Researcher: The target is a beta/gamma crystallin 'Greek key' domain-containing protein from Aspergillus.

Target sequence: MRFSLIALAVFAAASAAMKLSDVPGTEANPLELDSNYVVQWTYDENERDKPVWVALSHYDQGGYSECYLLSGQLRAGDGSFRIPTHPVSQPVTQVTGYRFRLHQTNQCVANPGIEDQTNQFRLRPYYPPTN

Starting minibinder: DNEAVFRKYFGGEAAGLKKMYDRVKAKQNVSEEHIENMAEFYAKRKVREEGLPPETVPTLKEALKAFFRRLQ

Backbone model:
């Protein structure tokens, strides 16, 4: 089992060509979606032109899940994405369990292909304008 | 008085606030935590929009919580 755990850790590290920066959202200082936060990542130069999409996701084993595409098509080489002031069209009501993801497609589906995802972070709920 | 505060700062927005409450309710049960979060969000937005002192937020939040609780 030691070799299996070491191999899995090495494999996971070696396979992460794109790497999202950790998101600083805590209970004392939750992330605000309308604060123009910049999602950042590093990339392998060989993947500079690979298309990616930034998404906000939530999955709870207890049932409720959310996924919102925040960006249009980006390239790995863009290295960052600034969240717009009105980033989603539905209320975002959970406070924990959120991650940003780099999707390989423009889809929010049950099993999206992703390049990486962040830590789980604390989010201040967001309520889009009603008109 | 929560009603007076609500009327002063949010009286013209009651329909929109009710609409958003109904959208949240359609999505899930509305808990006290959700009411706290909604009230805080709109209190902070109002303070920012009108350039009010940040210490005004708790007063506005309590008025909003009272409004949302009446909708339950």
């Amino acid at each position: 089992m030691r070799f299996s755990l070491i191999a899995l850790a090495v494999f996971a590290a070696a396979s992460a060509a794109m790497k999202l920066s950790d998101v600083p959202g805590t209970e004392a200082n939750p992330l605000e979606l309308d604060s123009n936060y910049v999602v950042q990542w590093t990339y392998d130069e060989n993947e500079r032109d690979k298309p990616v999409w930034v998404a906000l996701s939530h999955y709870d084993q207890g049932g409720y899940s959310e996924c919102y595409l925040l960006s249009g098509q980006l390239r790995a080489g863009d290295g960052s994405f600034r969240i717009p002031t009105h980033p989603v069209s539905q209320p975002v009501t959970q406070v924990t369990g959120y991650r940003f993801r780099l999707h390989q497609t423009n889809q929010c589906v049950a099993n999206p292909g992703i390049e990486d995802q962040t830590n789980q972070f604390r989010l201040r709920p967001y309520y889009p304008p009603t008109n | 008085d929560n009603e007076a505060v609500f009327r002063k700062y949010f009286g013209g927005e009651a329909a929109g606030l009710k609409k958003m409450y109904d959208r949240v309710k359609a999505k899930q049960n509305v808990s006290e935590e959700h009411i706290e979060n909604m009230a805080e969000f709109y209190a902070k937005r109002k303070v920012r929009e009108e350039g009010l002192p940040p210490e005004t937020v708790p007063t506005l939040k309590e008025a909003l919580k009272a409004f949302f609780r009446r909708l339950q």

Modeller: All structures and binding outcomes here are computed predictions, not measurements.

Researcher: Is the Lys44Asn+Arg45Phe variant predicted to hold onto the target as well as the starting binder?

Modeller: No, it is predicted to hold on less well. Binder Lys44 and Arg45 sit in helix 3. Asparagine removes a positive charge near target Arg124, but phenylalanine cannot replace arginine's hydrogen bond to the target's Tyr127 backbone. The variant has no reliable placement, so its contacts are unknown.

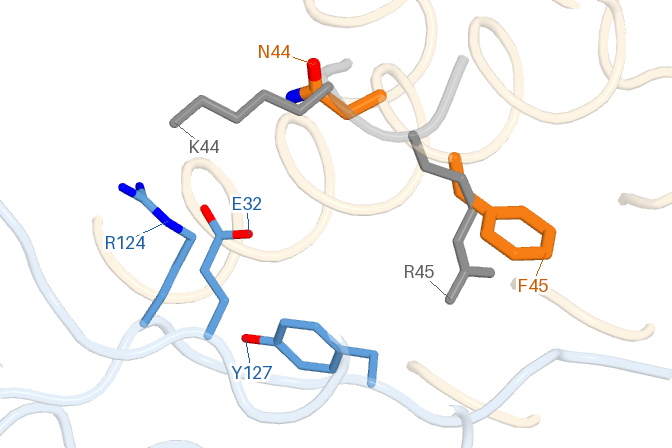
Lys44Asn+Arg45Phe beside target Glu32, Arg124 and Tyr127, with old side chains gray, new ones orange and target residues blue. The close-ups each come from a single predicted structure, whose polar contacts are dashed; some don't hold up in repeat predictions, and the text doesn't count them.

Researcher: Does Met38Tyr+Phe41Ile bring stronger predicted binding than the start?

Modeller: No, predicted binding weakens greatly. Both original helix 3 residues rest against target Tyr127, and Phe41 also meets target Tyr126. The variant cannot be placed with confidence. Reshaping this hydrophobic patch may spoil the fit, though either substitution could be responsible.

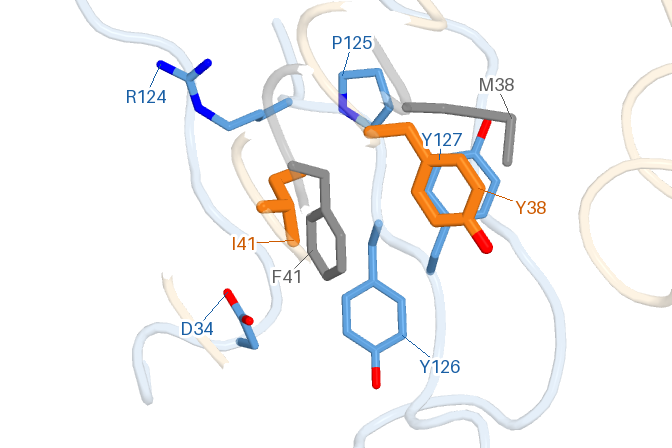
Met38Tyr+Phe41Ile beside target Pro125, Tyr126 and Tyr127.

Researcher: Say we put Met20Trp into the binder. Gain, loss, or no real change?

Modeller: A large predicted loss. Met20, in helix 2, lies against the target's loop residues Pro91, Tyr127, Pro128 and Thr130. With tryptophan, no dependable bound arrangement emerges. Its rigid double ring may be too bulky for that space.

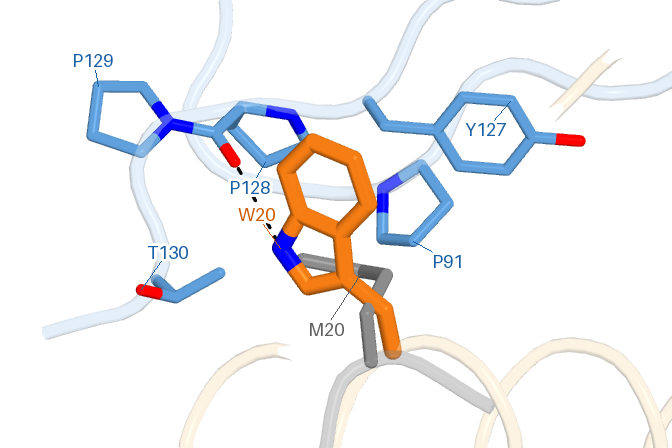
Met20Trp among target Pro91, Tyr127, Pro128 and Thr130.

Researcher: Met20Thr: keep or toss?

Modeller: Keep; predicted binding improves greatly, making this the best design so far. Threonine retains only the contact with target Tyr127. However, binder Glu13 and Leu17 now reach target Thr130, Glu13 with a hydrogen bond, and binder Lys44 is no longer close to target Arg124. A smaller side chain plausibly lets the surrounding surfaces settle together.

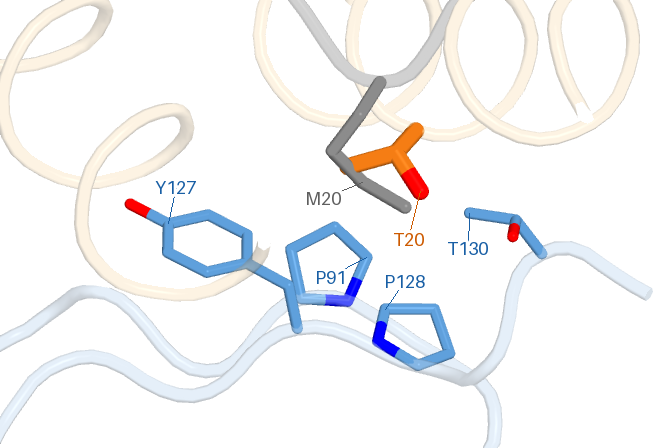
Met20Thr among target Pro91, Tyr127, Pro128 and Thr130.

Researcher: With Thr20 carried forward, is predicted binding better after Met38Glu, or not?

Modeller: Not. It is predicted to be far worse. Methionine lies against target Tyr127, whereas the glutamate variant has no trustworthy placement. The likely cost is putting a charge, which prefers water, where a nonpolar chain covers an aromatic ring.

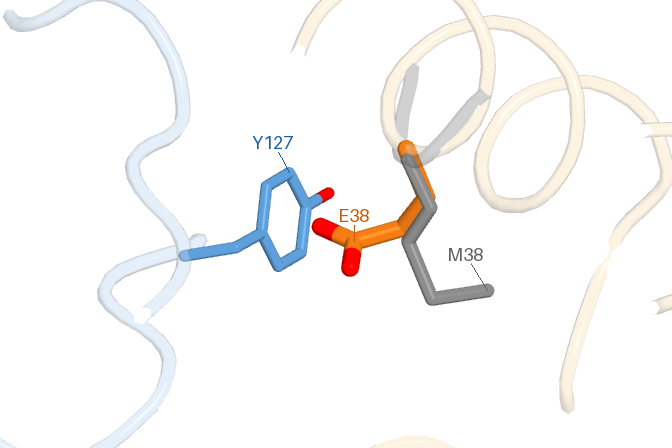
Met38Glu beside target Tyr127, with the variant laid onto the earlier design's pose.

Researcher: Does the Thr20Leu+Lys27Tyr variant hold on as well in the predictions?

Modeller: No, its modelled hold is much weaker. In helix 2, leucine touches target Pro128 as well as Tyr127. Lys27 has a salt bridge to target Glu66 and hydrogen bonds to target Tyr68 and the Pro91 backbone, while tyrosine only grazes Pro91. Binder Glu13 and Arg23 also lose packing. Extra bulk at either position could be responsible.

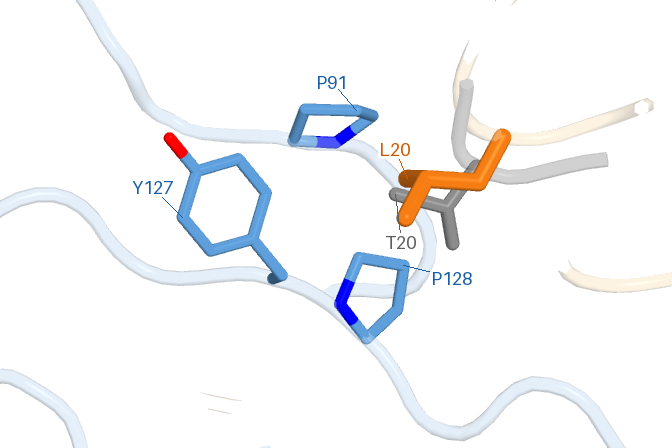
Thr20Leu beside target Pro91, Tyr127 and Pro128.

Researcher: Does Glu13Leu give stronger predicted binding than the best design so far?

Modeller: No; predicted binding is about the same, and Glu13 stays. In this binder loop, leucine still lies against target Thr130 but gives up the hydrogen bond to it, suggesting that this bond adds little.

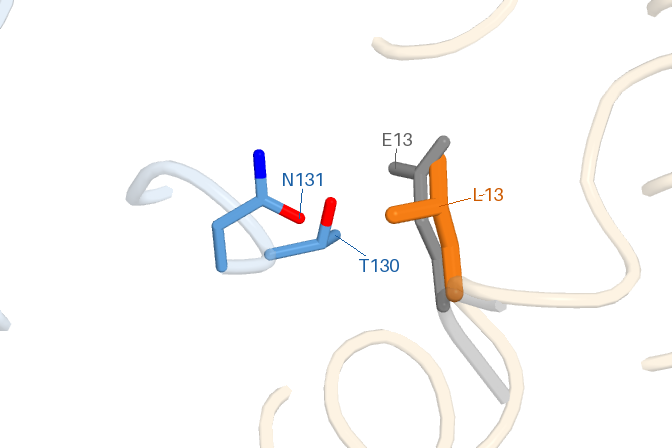
Glu13Leu beside target Thr130 and Asn131.

Researcher: Suppose we introduce Arg45Leu. Gain, loss, or no real change?

Modeller: No real change in predicted binding, so Arg45 stays. Arginine donates hydrogen bonds to the target backbone at Tyr127 and Pro128, while leucine makes no consistent contact. Those bonds appear dispensable, so their loss alone probably does not explain Lys44Asn+Arg45Phe.

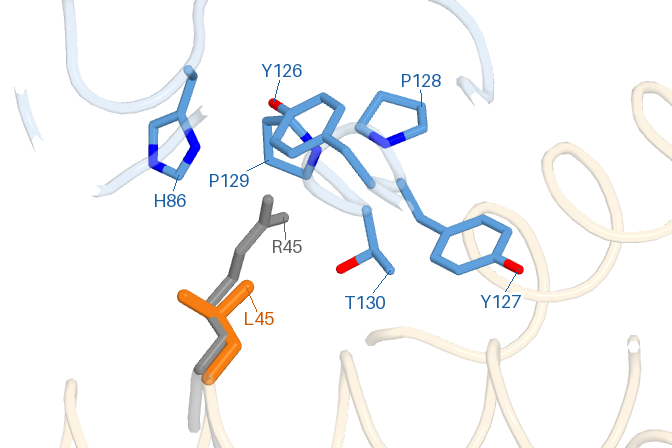
Arg45Leu near target His86, Tyr127 and Pro128.

Researcher: Arg23Gln+His34Asp: keep or toss?

Modeller: Keep; modelled binding improves, and both join Thr20 in the best design so far. In helix 2, glutamine stays against target Pro91 but loses arginine's contact with target Gln90 and its hydrogen bond to the Ser89 backbone. Binder position 34, in helix 3, only brushes target Tyr127 before and after. These contacts do not explain the gain, and neither substitution can take sole credit.

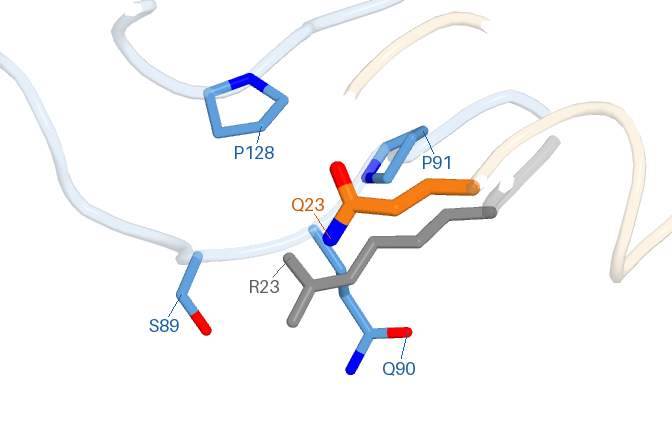
Arg23Gln beside target Ser89, Gln90 and Pro91.

Researcher: Is computed binding better after Met38Phe+Tyr42Leu, or not?

Modeller: Not. It is computed to be far worse. Both original helix 3 residues contact target Tyr127, and Tyr42 also meets target Thr130 and hydrogen bonds to the Pro128 backbone. The variant's placement is uncertain. Leucine's side chain cannot make that bond, and phenylalanine is less adaptable than methionine, so either could hurt.

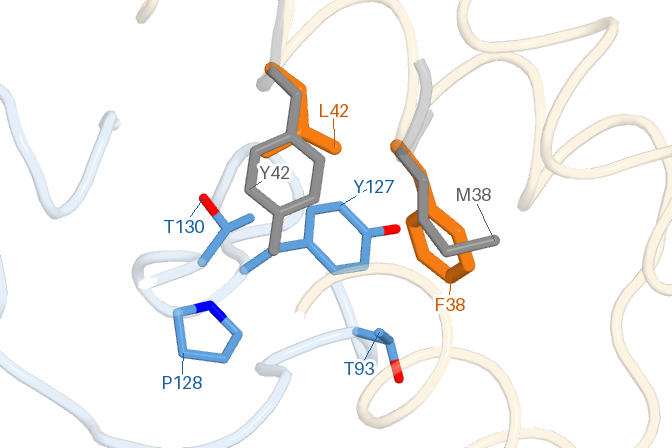
Met38Phe+Tyr42Leu laid onto the earlier design's pose, near target Tyr127, Pro128 and Thr130.

Researcher: Is Gln23Tyr+Lys27Leu expected to hold onto the target as well as before?

Modeller: No, it is expected to hold on less well. Tyrosine keeps the contact with target Pro91 and adds packing and a hydrogen bond to target Gln90. Leucine loses lysine's links to target Glu66 and Pro91. Binder Val24 also leaves target Tyr127, and binder Gln28 loses its hydrogen bond to target Thr93. The local gain may come at the expense of the wider fit.

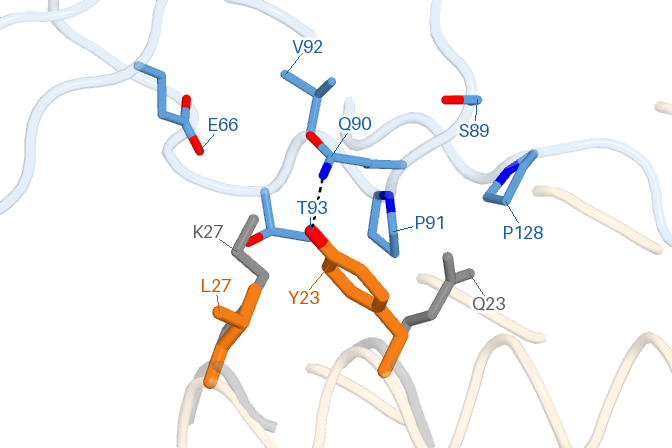
Gln23Tyr+Lys27Leu near target Glu66, Gln90, Pro91 and Thr93.

Researcher: Does Lys27Ala+Asn37Phe bring about stronger modelled binding?

Modeller: No, modelled binding weakens sharply. Alanine cannot reproduce lysine's bonds to target Glu66 and Pro91, and phenylalanine puts a large ring in helix 3 where Asn37 meets target Pro125 and Tyr127. Crowding is possible, but there is no reliable complex to confirm it.

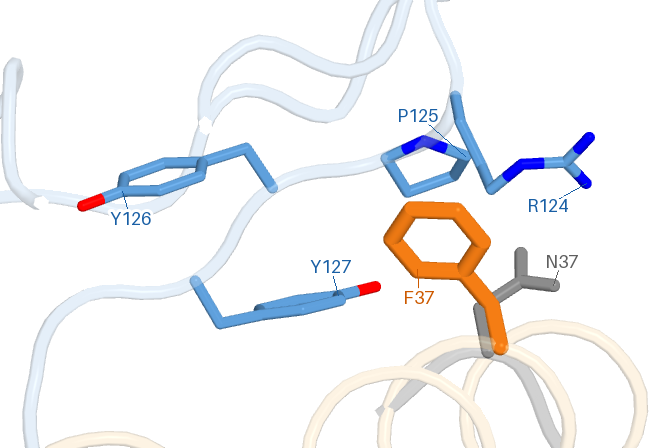
Asn37Phe laid onto the earlier design's pose, beside target Pro125 and Tyr127.

Researcher: Say we engineer in Gln23Val+Met38Arg. Gain, loss, or no real change?

Modeller: A large predicted loss. Valine loses glutamine's contact with target Pro91. Arginine, like methionine, lies against target Tyr127, but binder Thr20 and Val24 come away from that ring. New links, including binder Asp34 to target Tyr127 and binder Arg45 to the target's own Asp34, do not compensate. As with Met38Glu, charge at position 38 may be unwelcome, though valine could contribute.

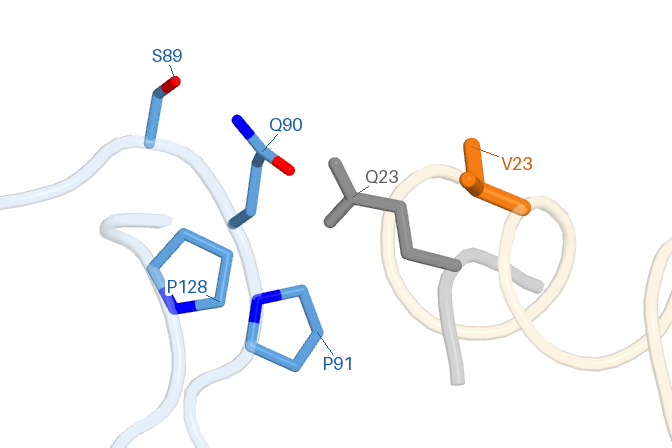
Gln23Val beside target Ser89, Gln90 and Pro91.

Researcher: Glu13Gly+Asn37Val: keep or toss?

Modeller: Either. Predicted binding is essentially unaffected, and neither is carried forward. Glycine loses the hydrogen bond to target Thr130 and hardly reaches it. Valine, close to asparagine in size, preserves the contacts with target Pro125 and Tyr127, so position 37 apparently need not be polar.

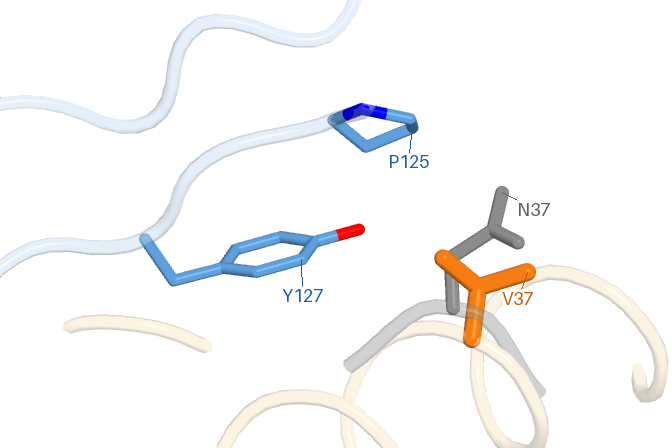
Asn37Val beside target Pro125 and Tyr127.

Researcher: Is predicted binding better after Asn37Leu, or not?

Modeller: Not better; the prediction is about unchanged, and Asn37 stays. Leucine only skims target Pro125 and Tyr127, where asparagine sits against both. Close packing here seems to contribute little.

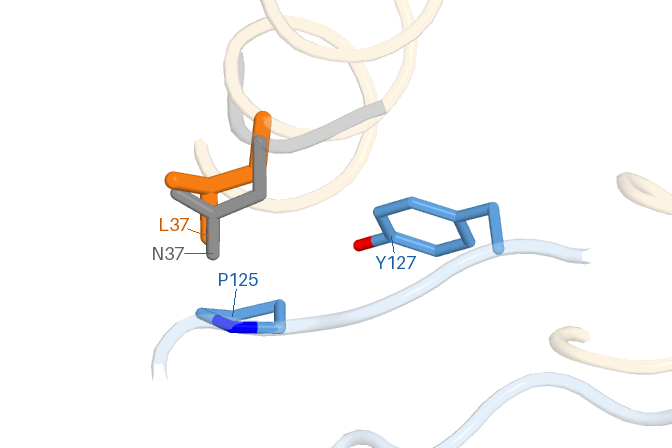
Asn37Leu beside target Pro125 and Tyr127.

Researcher: Does the Leu17Thr+Phe41Arg variant keep its predicted hold on the target?

Modeller: No, it is predicted to hold on far less well. Leu17, in helix 2, rests against target Thr130, and Phe41 lies against target Asp34, Tyr126 and Tyr127. No convincing complex emerges for the variant. Trading a ring for a charged chain beside two tyrosines is a plausible cause, though the shorter threonine may also matter.

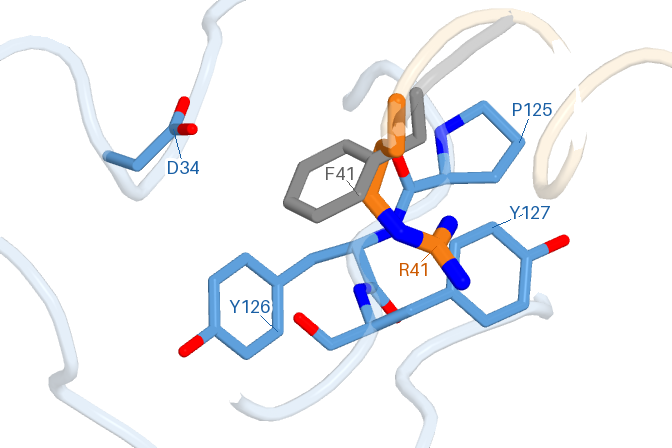
Phe41Arg laid onto the earlier design's pose, beside target Asp34, Tyr126 and Tyr127.

Researcher: Does Asn37Leu+Phe41Trp bring stronger predicted binding than the best design so far?

Modeller: No, predicted binding weakens. Leucine again skims target Pro125 and Tyr127. Tryptophan keeps phenylalanine's contacts with target Asp34, Tyr126 and Tyr127 and adds a hydrogen bond to the Tyr127 backbone, but binder Arg48 loses its salt bridge to target Asp34. Since Asn37Leu alone is neutral, tryptophan is the likely cause, perhaps because its larger ring disturbs that pairing.

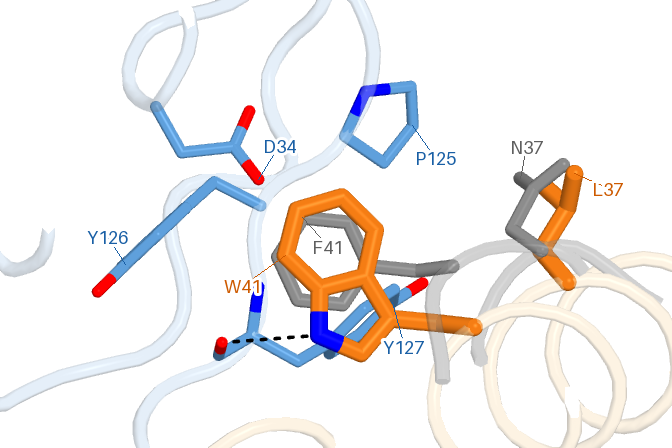
Asn37Leu+Phe41Trp beside target Asp34, Pro125, Tyr126 and Tyr127.

Researcher: Say we put Lys27Glu into the binder. Gain, loss, or no real change?

Modeller: No real change in predicted binding, so Lys27 stays. Glutamate makes no lasting contact, giving up the salt bridge to target Glu66 and the hydrogen bond to the Pro91 backbone. Binder Gln28 also loses its bond to target Thr93. These links appear dispensable, so the earlier losses involving position 27 may owe more to the accompanying substitutions.

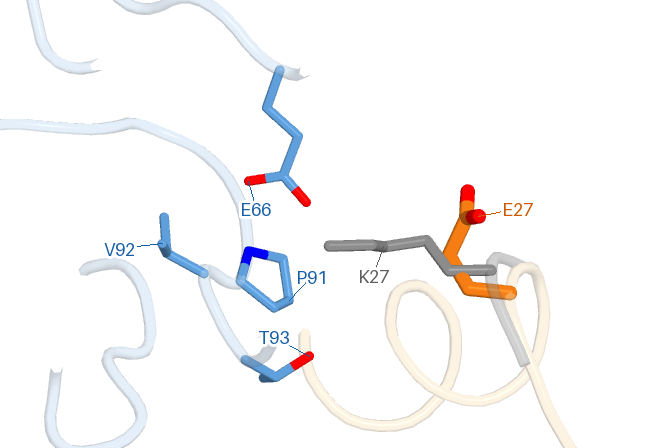
Lys27Glu near target Glu66, Pro91 and Thr93.

Researcher: Which design is best overall?

Modeller: The one carrying Met20Thr+Arg23Gln+His34Asp. It is predicted to bind far better than the start, with a confidently modelled interface.

Final sequence: DNEAVFRKYFGGEAAGLKKTYDQVKAKQNVSEEDIENMAEFYAKRKVREEGLPPETVPTLKEALKAFFRRLQ

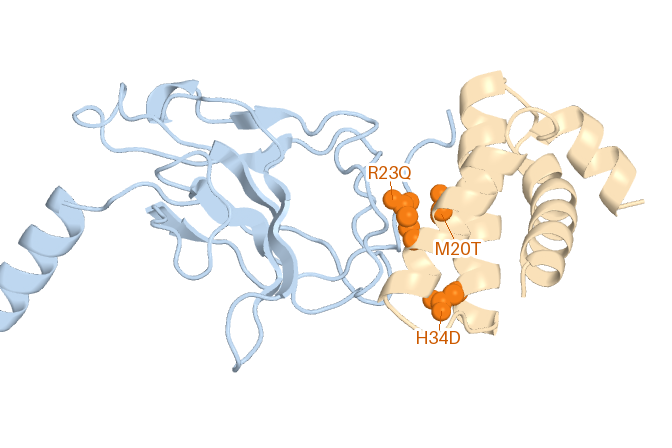
The whole final complex, with the target pale blue, the binder pale orange and the side chains that differ from the start as orange spheres.

Researcher: What does this target want from a binder?

Modeller: The predictions favor a close, largely nonpolar fit around target Tyr127, supplied by binder Thr20, Val24, Met38, Phe41 and Tyr42. Position 20 does best with a small side chain, 38 with flexible, uncharged methionine, and 41 with a phenylalanine-sized ring. Tyr42, Leu17 against target Thr130, and Arg48 paired with target Asp34 look worth keeping, although no trial isolates them. Binder Gln23 and Asp34 are favored as a pair.

The polar bonds from binder positions 13, 27 and 45 seem optional, and position 37 accepts asparagine, valine or leucine. The predictions argue against bulk at 20, charge at 38 and a larger ring at 41, and less certainly against aromatic rings at 37 or 38.